Engineer: A glutamine on one helix of the Myroides plasmid stabilization protein is surrounded by side chains from two loops of our nanobody. That protein is the target, and the nanobody is numbered sequentially along its chain.

The target sequence is: MSKSPYKIKVDTKVLFDLQDAIYYLNSKQTNLGEEFLNEYSSALSYLENSPYTQLRYKDVHCFPLKRFKYMIHFRIEEQEKTITIYAVLSTHYEPNKHWL

The starting nanobody is: QVQLVESGGGLVQAGGSLRLSCAASGSINKFYIIGWYRQAPGKERELVAAILLHFLRFYADSVKGRFTISRDNAKNTVYLQMNSLKPEDTAVYYCNFSRIRRYEGGRYREDYWGKGTPVTVSS

The predicted pose of the binder on its target:
Amino acid sequence: MSKSPYKIKVDTKVLFDLQDAIYYLNSKQTNLGEEFLNEYSSALSYLENSPYTQLRYKDVHCFPLKRFKYMIHFRIEEQEKTITIYAVLSTHYEPNKHWL
Amino acid sequence: QVQLVESGGGLVQAGGSLRLSCAASGSINKFYIIGWYRQAPGKERELVAAILLHFLRFYADSVKGRFTISRDNAKNTVYLQMNSLKPEDTAVYYCNFSRIRRYEGGRYREDYWGKGTPVTVSS
Repeated sequence: MSKSPYKIKVDTKVLFDLQDAIYYLNSKQTNLGEEFLNEYSSALSYLENSPYTQLRYKDVHCFPLKRFKYMIHFRIEEQEKTITIYAVLSTHYEPNKHWL
Repeated sequence: QVQLVESGGGLVQAGGSLRLSCAASGSINKFYIIGWYRQAPGKERELVAAILLHFLRFYADSVKGRFTISRDNAKNTVYLQMNSLKPEDTAVYYCNFSRIRRYEGGRYREDYWGKGTPVTVSS
């Protein structure tokens, strides 16, 4: 197939979301942060080629990770064939988040 | 306590290359995010490139294919190879090392920043 996949752009805020997830997961078991990042990276590769297969609700673009309880939030700009990742958030409530 | 020293900036013609270095005074292995930001006059600081947990790399769309971030853990140094430079790349470039630390009942992001190295790309 000669078509290019979608271009992934990642909002800078996502790096902080990933850092938060890594911190939490590594507090549970050493190396879980790395395993989480591997699943995240695989999910982005999948989205480049199949951005619409996870659209379950109108106008809501979320990709749930299978192993880790996190969702990738994204939007699609079809004219530019661009996917923008704007958040990676736990699917569960996070009661211990405090920021100075 | 970590001190960061950037080097390698300067004046270069469009189409040229520069390699920025950021030397850390201690081990860089304990940081979750190691990266380069830039700030042009009158603009907000923006992420240019980052490495998460020693392997996952991010690049701003404006620099993909032209810039490469790398690290040398033995030298506690992070690099930004900048090729095919454009006048739009003119900015002060900062390295940043970041991790999350715990404090009394919560957590905070611990950031270390270099003082910056200016890059000017002439037309």

Analyst: That is the target's Gln19. All structures and binding outcomes here are computational predictions, not measurements. Every mutation is in the nanobody, and each variant is compared with its parent, the best design so far.

Engineer: Phe58 in CDR2 rests against target Val10, Leu15, Leu18 and Tyr40. Is Phe58 to Leu expected to increase affinity?

Analyst: No, a large decrease is expected, and the model cannot place the variant reliably. Leucine may be too small to cover that hydrophobic patch.

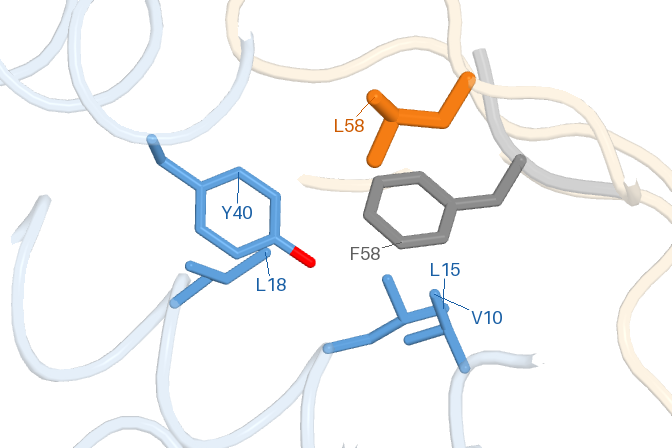
Phe58 to Leu near target Val10, Leu15, Leu18 and Tyr40, with the old side chain gray, the new one orange and target residues blue. In every panel, a dashed line is a polar contact in that particular model; only those that persist from model to model count as bonds in the text.

Engineer: Ile33 in CDR1 touches target Leu15 and Gln19. Does Ile33 to His tend to improve or spoil binding?

Analyst: It spoils predicted binding badly, leaving no trustworthy complex. A small polar ring probably makes a poor neighbor for Leu15.

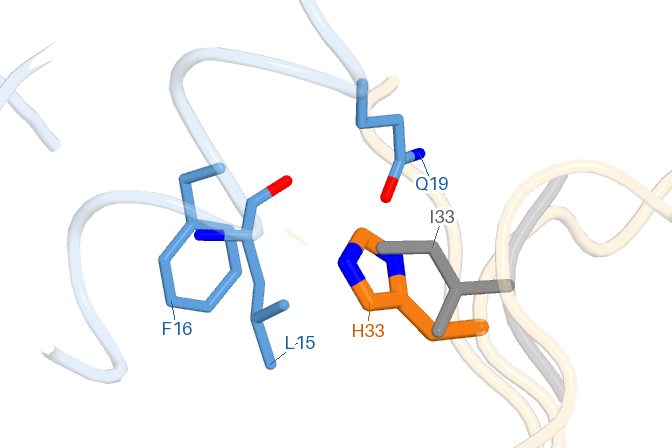
Ile33 to His beside target Leu15, Phe16 and Gln19.

Engineer: Next door, Tyr32 lies against target Gln19, Ile22 and Tyr23. Would Tyr32 to Trp disrupt binding?

Analyst: Yes, binding is predicted to suffer, and the docking becomes uncertain. The wider indole may not fit along this helix.

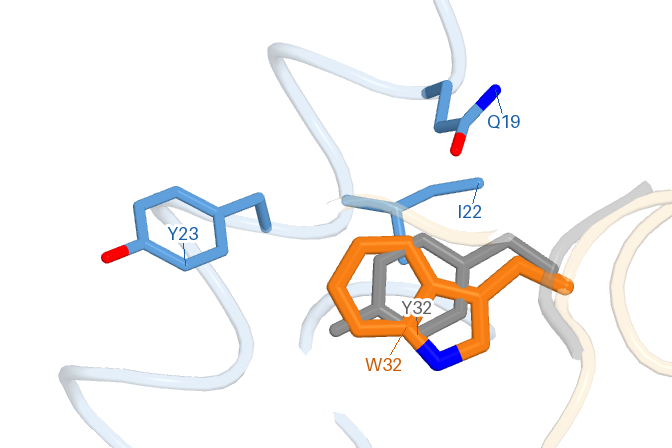
Tyr32 to Trp beside target Gln19, Ile22 and Tyr23.

Engineer: Back to Phe58, on the patch around target Leu15. Is the Phe58 to Arg variant a stronger binder?

Analyst: No, it is predicted to be far weaker, with no dependable binding mode. It presumably trades a flat aromatic face for a charge that is costly to bury.

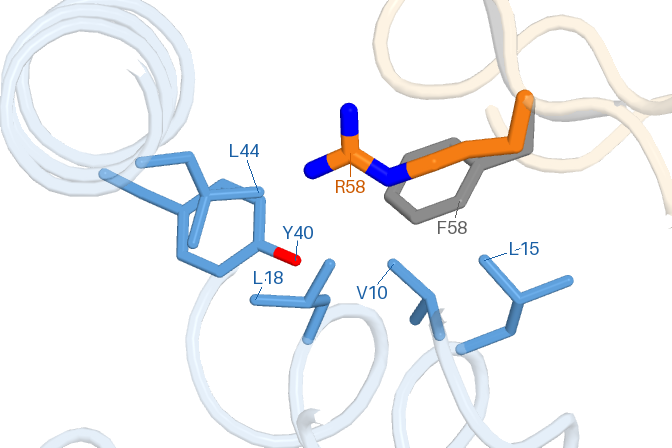
Phe58 to Arg, overlaid on the parent's pose, near target Val10, Leu15, Leu18, Tyr40 and Leu44.

Engineer: Arg109 in CDR3 touches target Phe16, hydrogen-bonds to Gln19 and forms a salt bridge with Asp20. Does Arg109 to Gln raise, lower or preserve binding?

Analyst: It lowers predicted binding, and the placement is unreliable. Glutamine can hydrogen-bond, but it lacks arginine's reach and charge, either of which may matter.

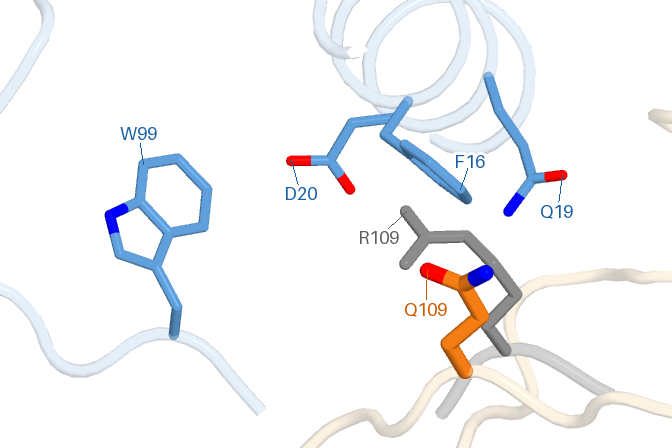
Arg109 to Gln near target Phe16, Gln19, Asp20 and Trp99.

Engineer: Phe55 in CDR2 meets Glu34, Leu37 and Asn38 on another target helix. Would swapping Phe55 to Ile be an upgrade?

Analyst: Yes, a predicted upgrade, and it becomes the parent. Ile55 keeps Glu34 and Leu37 but leaves Asn38. Elsewhere, Phe58 loses target Tyr40, and Ser98 loses its backbone hydrogen bond to Gln19. Those losses don't explain a gain, though a compact side chain may suit this partly polar edge.

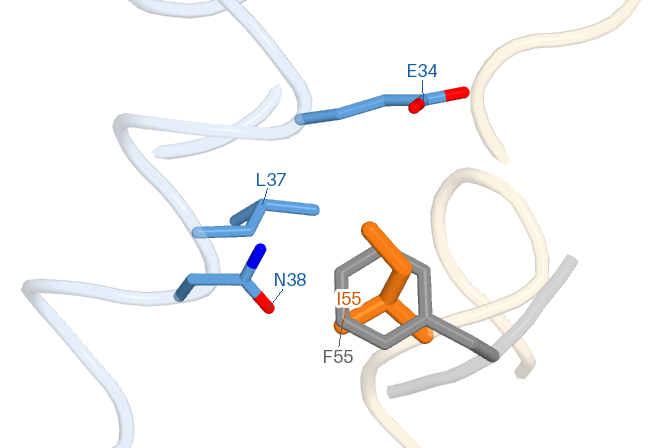
Phe55 to Ile beside target Glu34, Leu37 and Asn38.

Engineer: Phe58 now touches target Val10 and Leu15, while Arg102 in CDR3 hydrogen-bonds to target Tyr23. Are Phe58 to Tyr and Arg102 to Glu together expected to increase affinity?

Analyst: Yes, an increase is expected, and both carry forward. Tyr58 lies against Thr12 and Leu15, and Glu102 both hydrogen-bonds to Tyr23 and rests on it. Tyr32 gains a hydrogen bond to target Asn26 and Ile33 reaches Phe16, while Arg109 loses its bond to Gln19. Tyrosine retains the ring that leucine and arginine lack, which may help, but neither mutation can be credited alone.

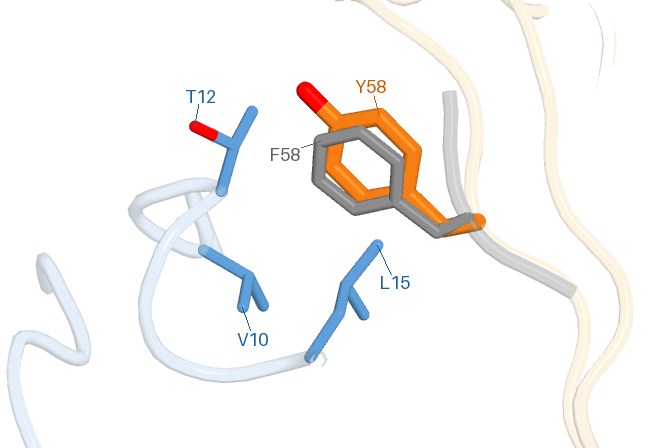
Phe58 to Tyr near target Val10, Thr12 and Leu15.

Engineer: Tyr32 contacts target Gln19, Ile22, Tyr23 and Asn26, and Leu53 in CDR2 contacts Ile22, Glu34 and Leu37. Do Tyr32 to Arg and Leu53 to Phe tend to improve or spoil binding?

Analyst: They spoil it severely in the prediction, which settles on no credible arrangement. Added charge and added bulk both arrive beside Ile22, and either could be responsible.

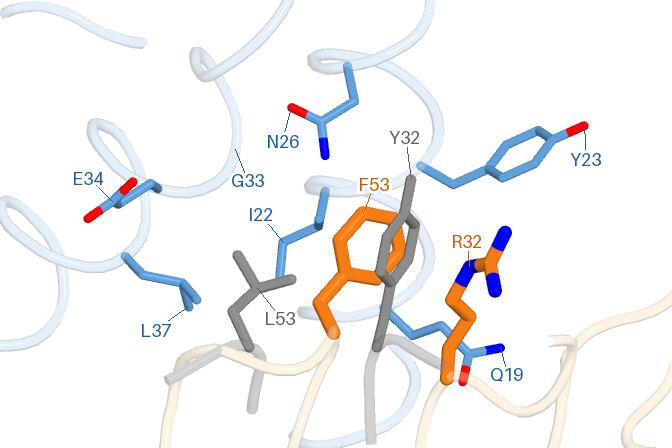
Tyr32 to Arg and Leu53 to Phe among target Gln19, Ile22, Tyr23, Asn26, Glu34 and Leu37.

Engineer: Leu53 spans the two helices, from target Ile22 to Glu34 and Leu37. Would Leu53 to Lys disrupt binding?

Analyst: Yes, modelled binding weakens. Lys53 touches the same three residues but forms no salt bridge with Glu34. It likely brings a charge into a greasy groove without compensation.

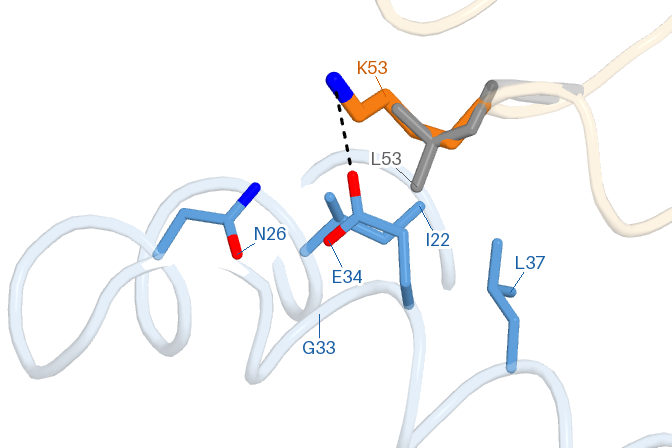
Leu53 to Lys near target Ile22, Asn26, Gly33, Glu34 and Leu37.

Engineer: Take Leu53 in that groove again, plus Arg109, which now touches only target Phe16. Is the variant with Leu53 to Val and Arg109 to Ile a stronger binder?

Analyst: No, it is computed to be much weaker. Val53 reaches only Ile22, while Ile109 contacts target Phe16 and Trp99. The hydrogen bonds from Tyr32 to Asn26 and Ser98 to Gln19 disappear, although Arg107 gains backbone bonds near the target's C-terminus. Valine may be too short to span the groove, but the two effects can't be separated.

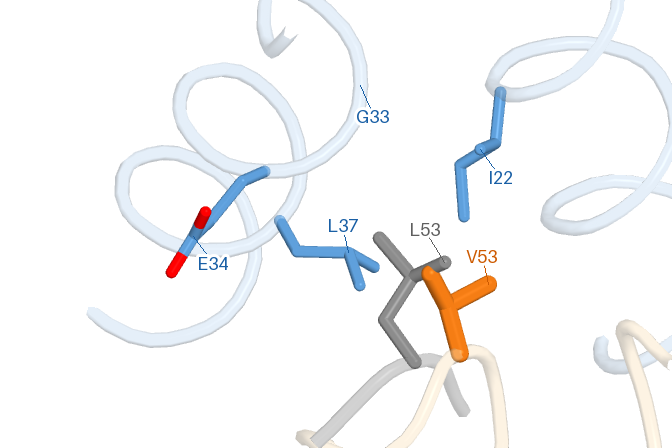
Leu53 to Val near target Ile22, Gly33, Glu34 and Leu37.

Engineer: Ile33 touches target Leu15, Phe16 and Gln19, and Ser98 in CDR3 hydrogen-bonds to Gln19. Do Ile33 to Tyr and Ser98 to Glu raise, lower or preserve binding?

Analyst: They preserve predicted binding, so the parent stays. Tyr33 keeps all three neighbors, Glu98 keeps a bond to Gln19 while lying against it and Phe16, and Arg109 regains its salt bridge with Asp20. There seems to be room for larger residues, though one mutation could be offsetting the other.

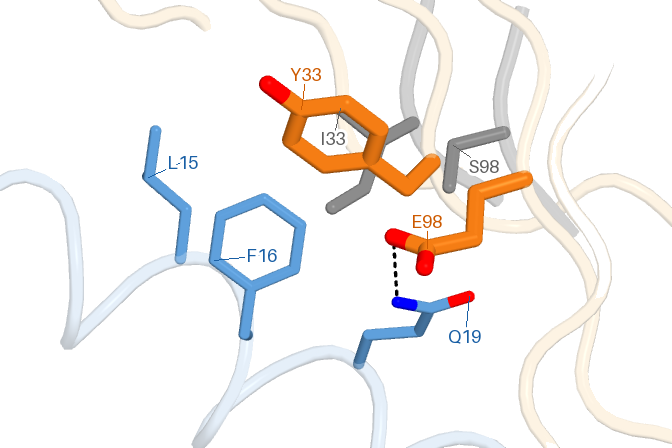
Ile33 to Tyr and Ser98 to Glu around target Leu15, Phe16 and Gln19.

Engineer: With Leu53 on target Ile22, Glu34 and Leu37, and Arg109 on Phe16, would Leu53 to Ile plus Arg109 to Tyr be an upgrade?

Analyst: No, a predicted downgrade. Ile53 keeps the same partners, and Tyr109 touches Phe16 and Gln19 and hydrogen-bonds to Asp20. However, Ser98 loses its bond to Gln19 and Tyr58 leaves Thr12. The new contacts may come at the expense of the wider fit, with either mutation to blame.

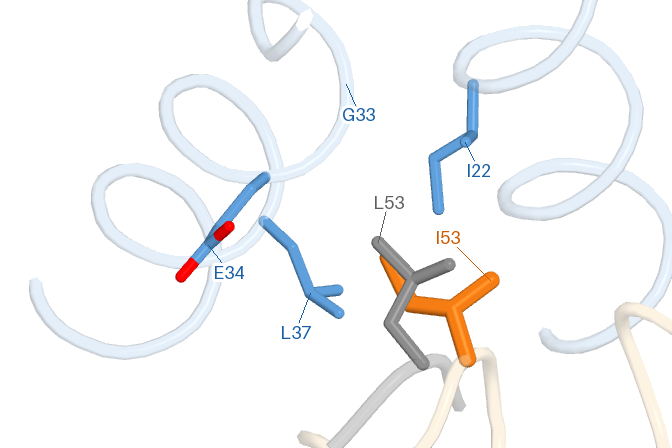
Leu53 to Ile near target Ile22, Gly33, Glu34 and Leu37.

Engineer: Arg109 still leans on target Phe16. Is Arg109 to Leu, by itself, expected to increase affinity?

Analyst: No, a large decrease is expected. Leu109 leaves Phe16 and only grazes Gln19. Ile33 also loses Phe16, Tyr58 loses Thr12, and Tyr32 loses its bond to Asn26. Arginine's length and charge seem useful near Phe16 and Asp20, even when no salt bridge is modelled.

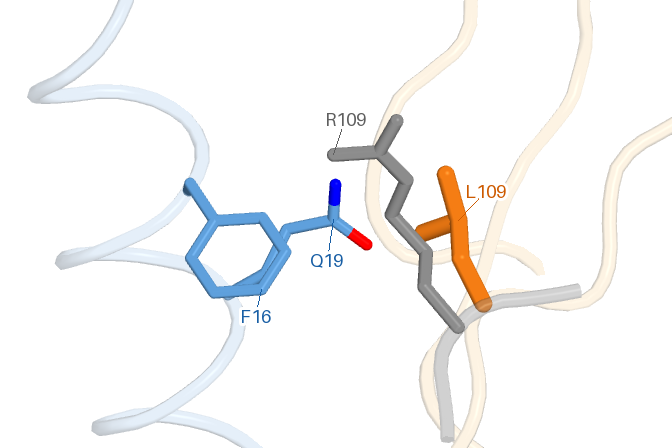
Arg109 to Leu beside target Phe16 and Gln19.

Engineer: Ile33 sits against target Leu15, Phe16 and Gln19. Does Ile33 to Leu tend to improve or spoil binding?

Analyst: It improves predicted binding and gives the new parent. Leu33 has the same neighbors, and Leu52 gains target Gln19 and Ile22. Tyr32 leaves Gln19 and touches Asn26 without a hydrogen bond. Moving the branch one carbon outward may let the loops settle better on the helix.

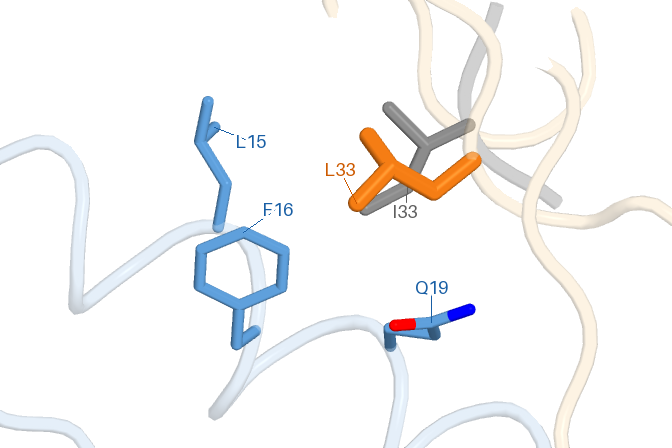
Ile33 to Leu beside target Leu15, Phe16 and Gln19.

Engineer: The nanobody's Ile100 in CDR3 rests on target Gln19 and Tyr23. Would Ile100 to Leu disrupt binding?

Analyst: No, modelled binding looks undisturbed, and the parent is retained. The leucine adds contact with Asp20, while Glu102 loses its bond to Tyr23. Either isomer apparently covers this spot adequately.

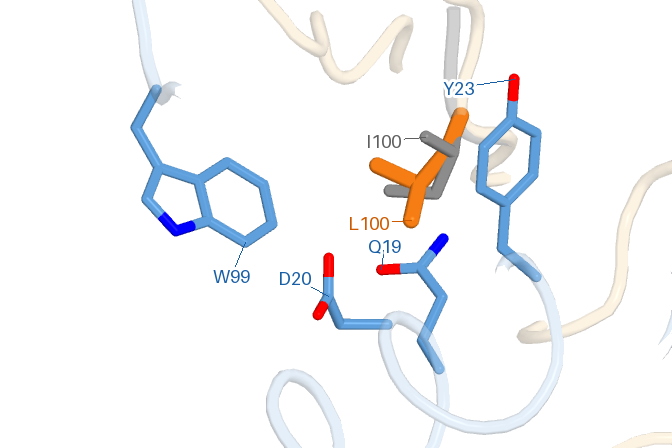
Ile100 to Leu near target Gln19, Asp20, Tyr23 and Trp99.

Engineer: Leu52 in CDR2 nestles against target Leu18, Gln19 and Ile22. Is the Leu52 to Tyr variant a stronger binder?

Analyst: No, it is predicted to be weaker. Tyr52 touches Leu15, Leu18 and Ile22 and hydrogen-bonds to the Leu15 backbone. But Leu33 loses Phe16, and both Tyr58 and framework Leu47 lose Thr12. The larger ring probably pushes its neighbors out of place.

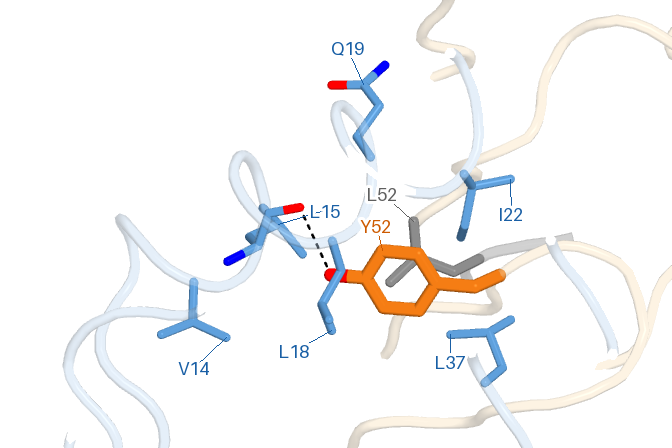
Leu52 to Tyr among target Val14, Leu15, Leu18, Gln19, Ile22 and Leu37.

Engineer: Leu33 and Arg109 both touch target Phe16 and Gln19, and Leu33 also meets Leu15. Do Leu33 to Gly and Arg109 to Tyr raise, lower or preserve binding?

Analyst: They lower predicted binding sharply, and no convincing complex emerges. Glycine likely leaves a cavity over Leu15, but Tyr109 appears in another weakened variant too, so both may contribute.

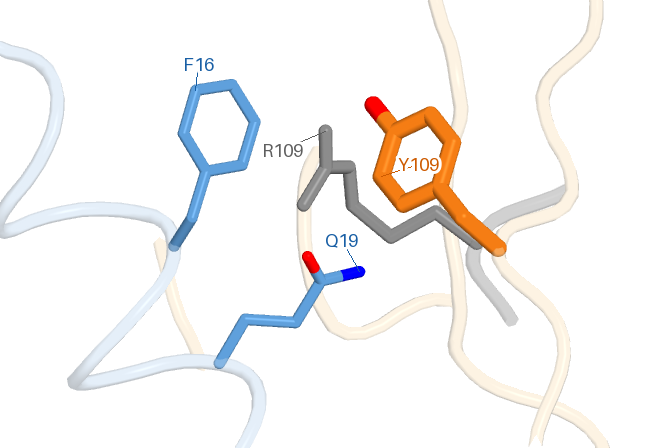
Arg109 to Tyr, overlaid on the parent's pose, beside target Phe16 and Gln19.

Engineer: Ser98 hydrogen-bonds to target Gln19 through both its backbone and its side chain. Would Ser98 to Leu be an upgrade?

Analyst: No, the prediction is more of a wash, and the parent stands. Leu98 keeps the backbone bond and lies against Phe16 and Gln19. That packing may make up for the lost hydroxyl.

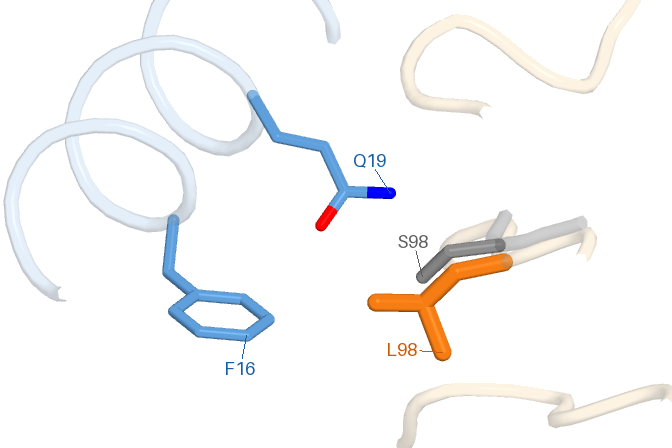
Ser98 to Leu beside target Phe16 and Gln19.

Engineer: Which design is best overall?

Analyst: The one carrying Ile33 to Leu, Phe55 to Ile, Phe58 to Tyr and Arg102 to Glu. It is predicted to bind far better than the starting nanobody, with a confidently modelled interface.

Its sequence is: QVQLVESGGGLVQAGGSLRLSCAASGSINKFYLIGWYRQAPGKERELVAAILLHILRYYADSVKGRFTISRDNAKNTVYLQMNSLKPEDTAVYYCNFSRIREYEGGRYREDYWGKGTPVTVSS

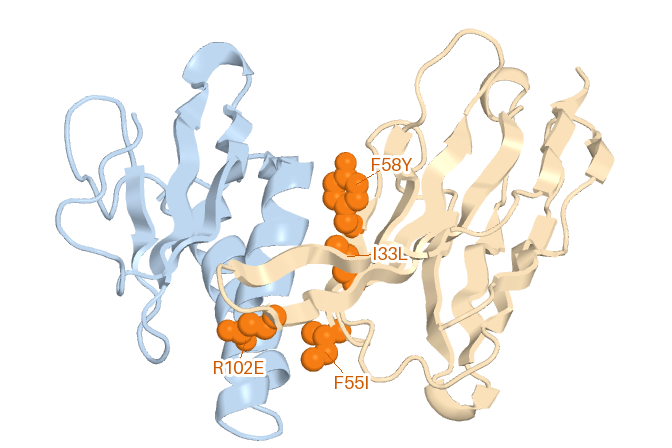
The final complex, with the target pale blue, the nanobody pale orange and the side chains that differ from the start as orange spheres.

Engineer: So what does this target want from a binder?

Analyst: The predictions favor close hydrophobic cover along the target helix from Thr12 to Asn26, extending to Leu37 on its neighbor. On the nanobody, that means leucine at 33 over Leu15 and Phe16, leucines at 52 and 53 around Ile22, and a compact isoleucine at 55. Position 58 appears to need an aromatic ring over Leu15, while Tyr32 and Arg109 are best kept. Glu102 beside target Tyr23 is favored, though only seen alongside Tyr58. Positions 98 and 100 are more forgiving, with every residue modelled there staying in contact with Gln19.

The predictions argue against positive charge at 53 or 58, bulkier rings at 32 or 52, histidine at 33, and shorter, uncharged residues at 109. They also suggest that a new hydrogen bond is a poor bargain when it displaces the packing around it.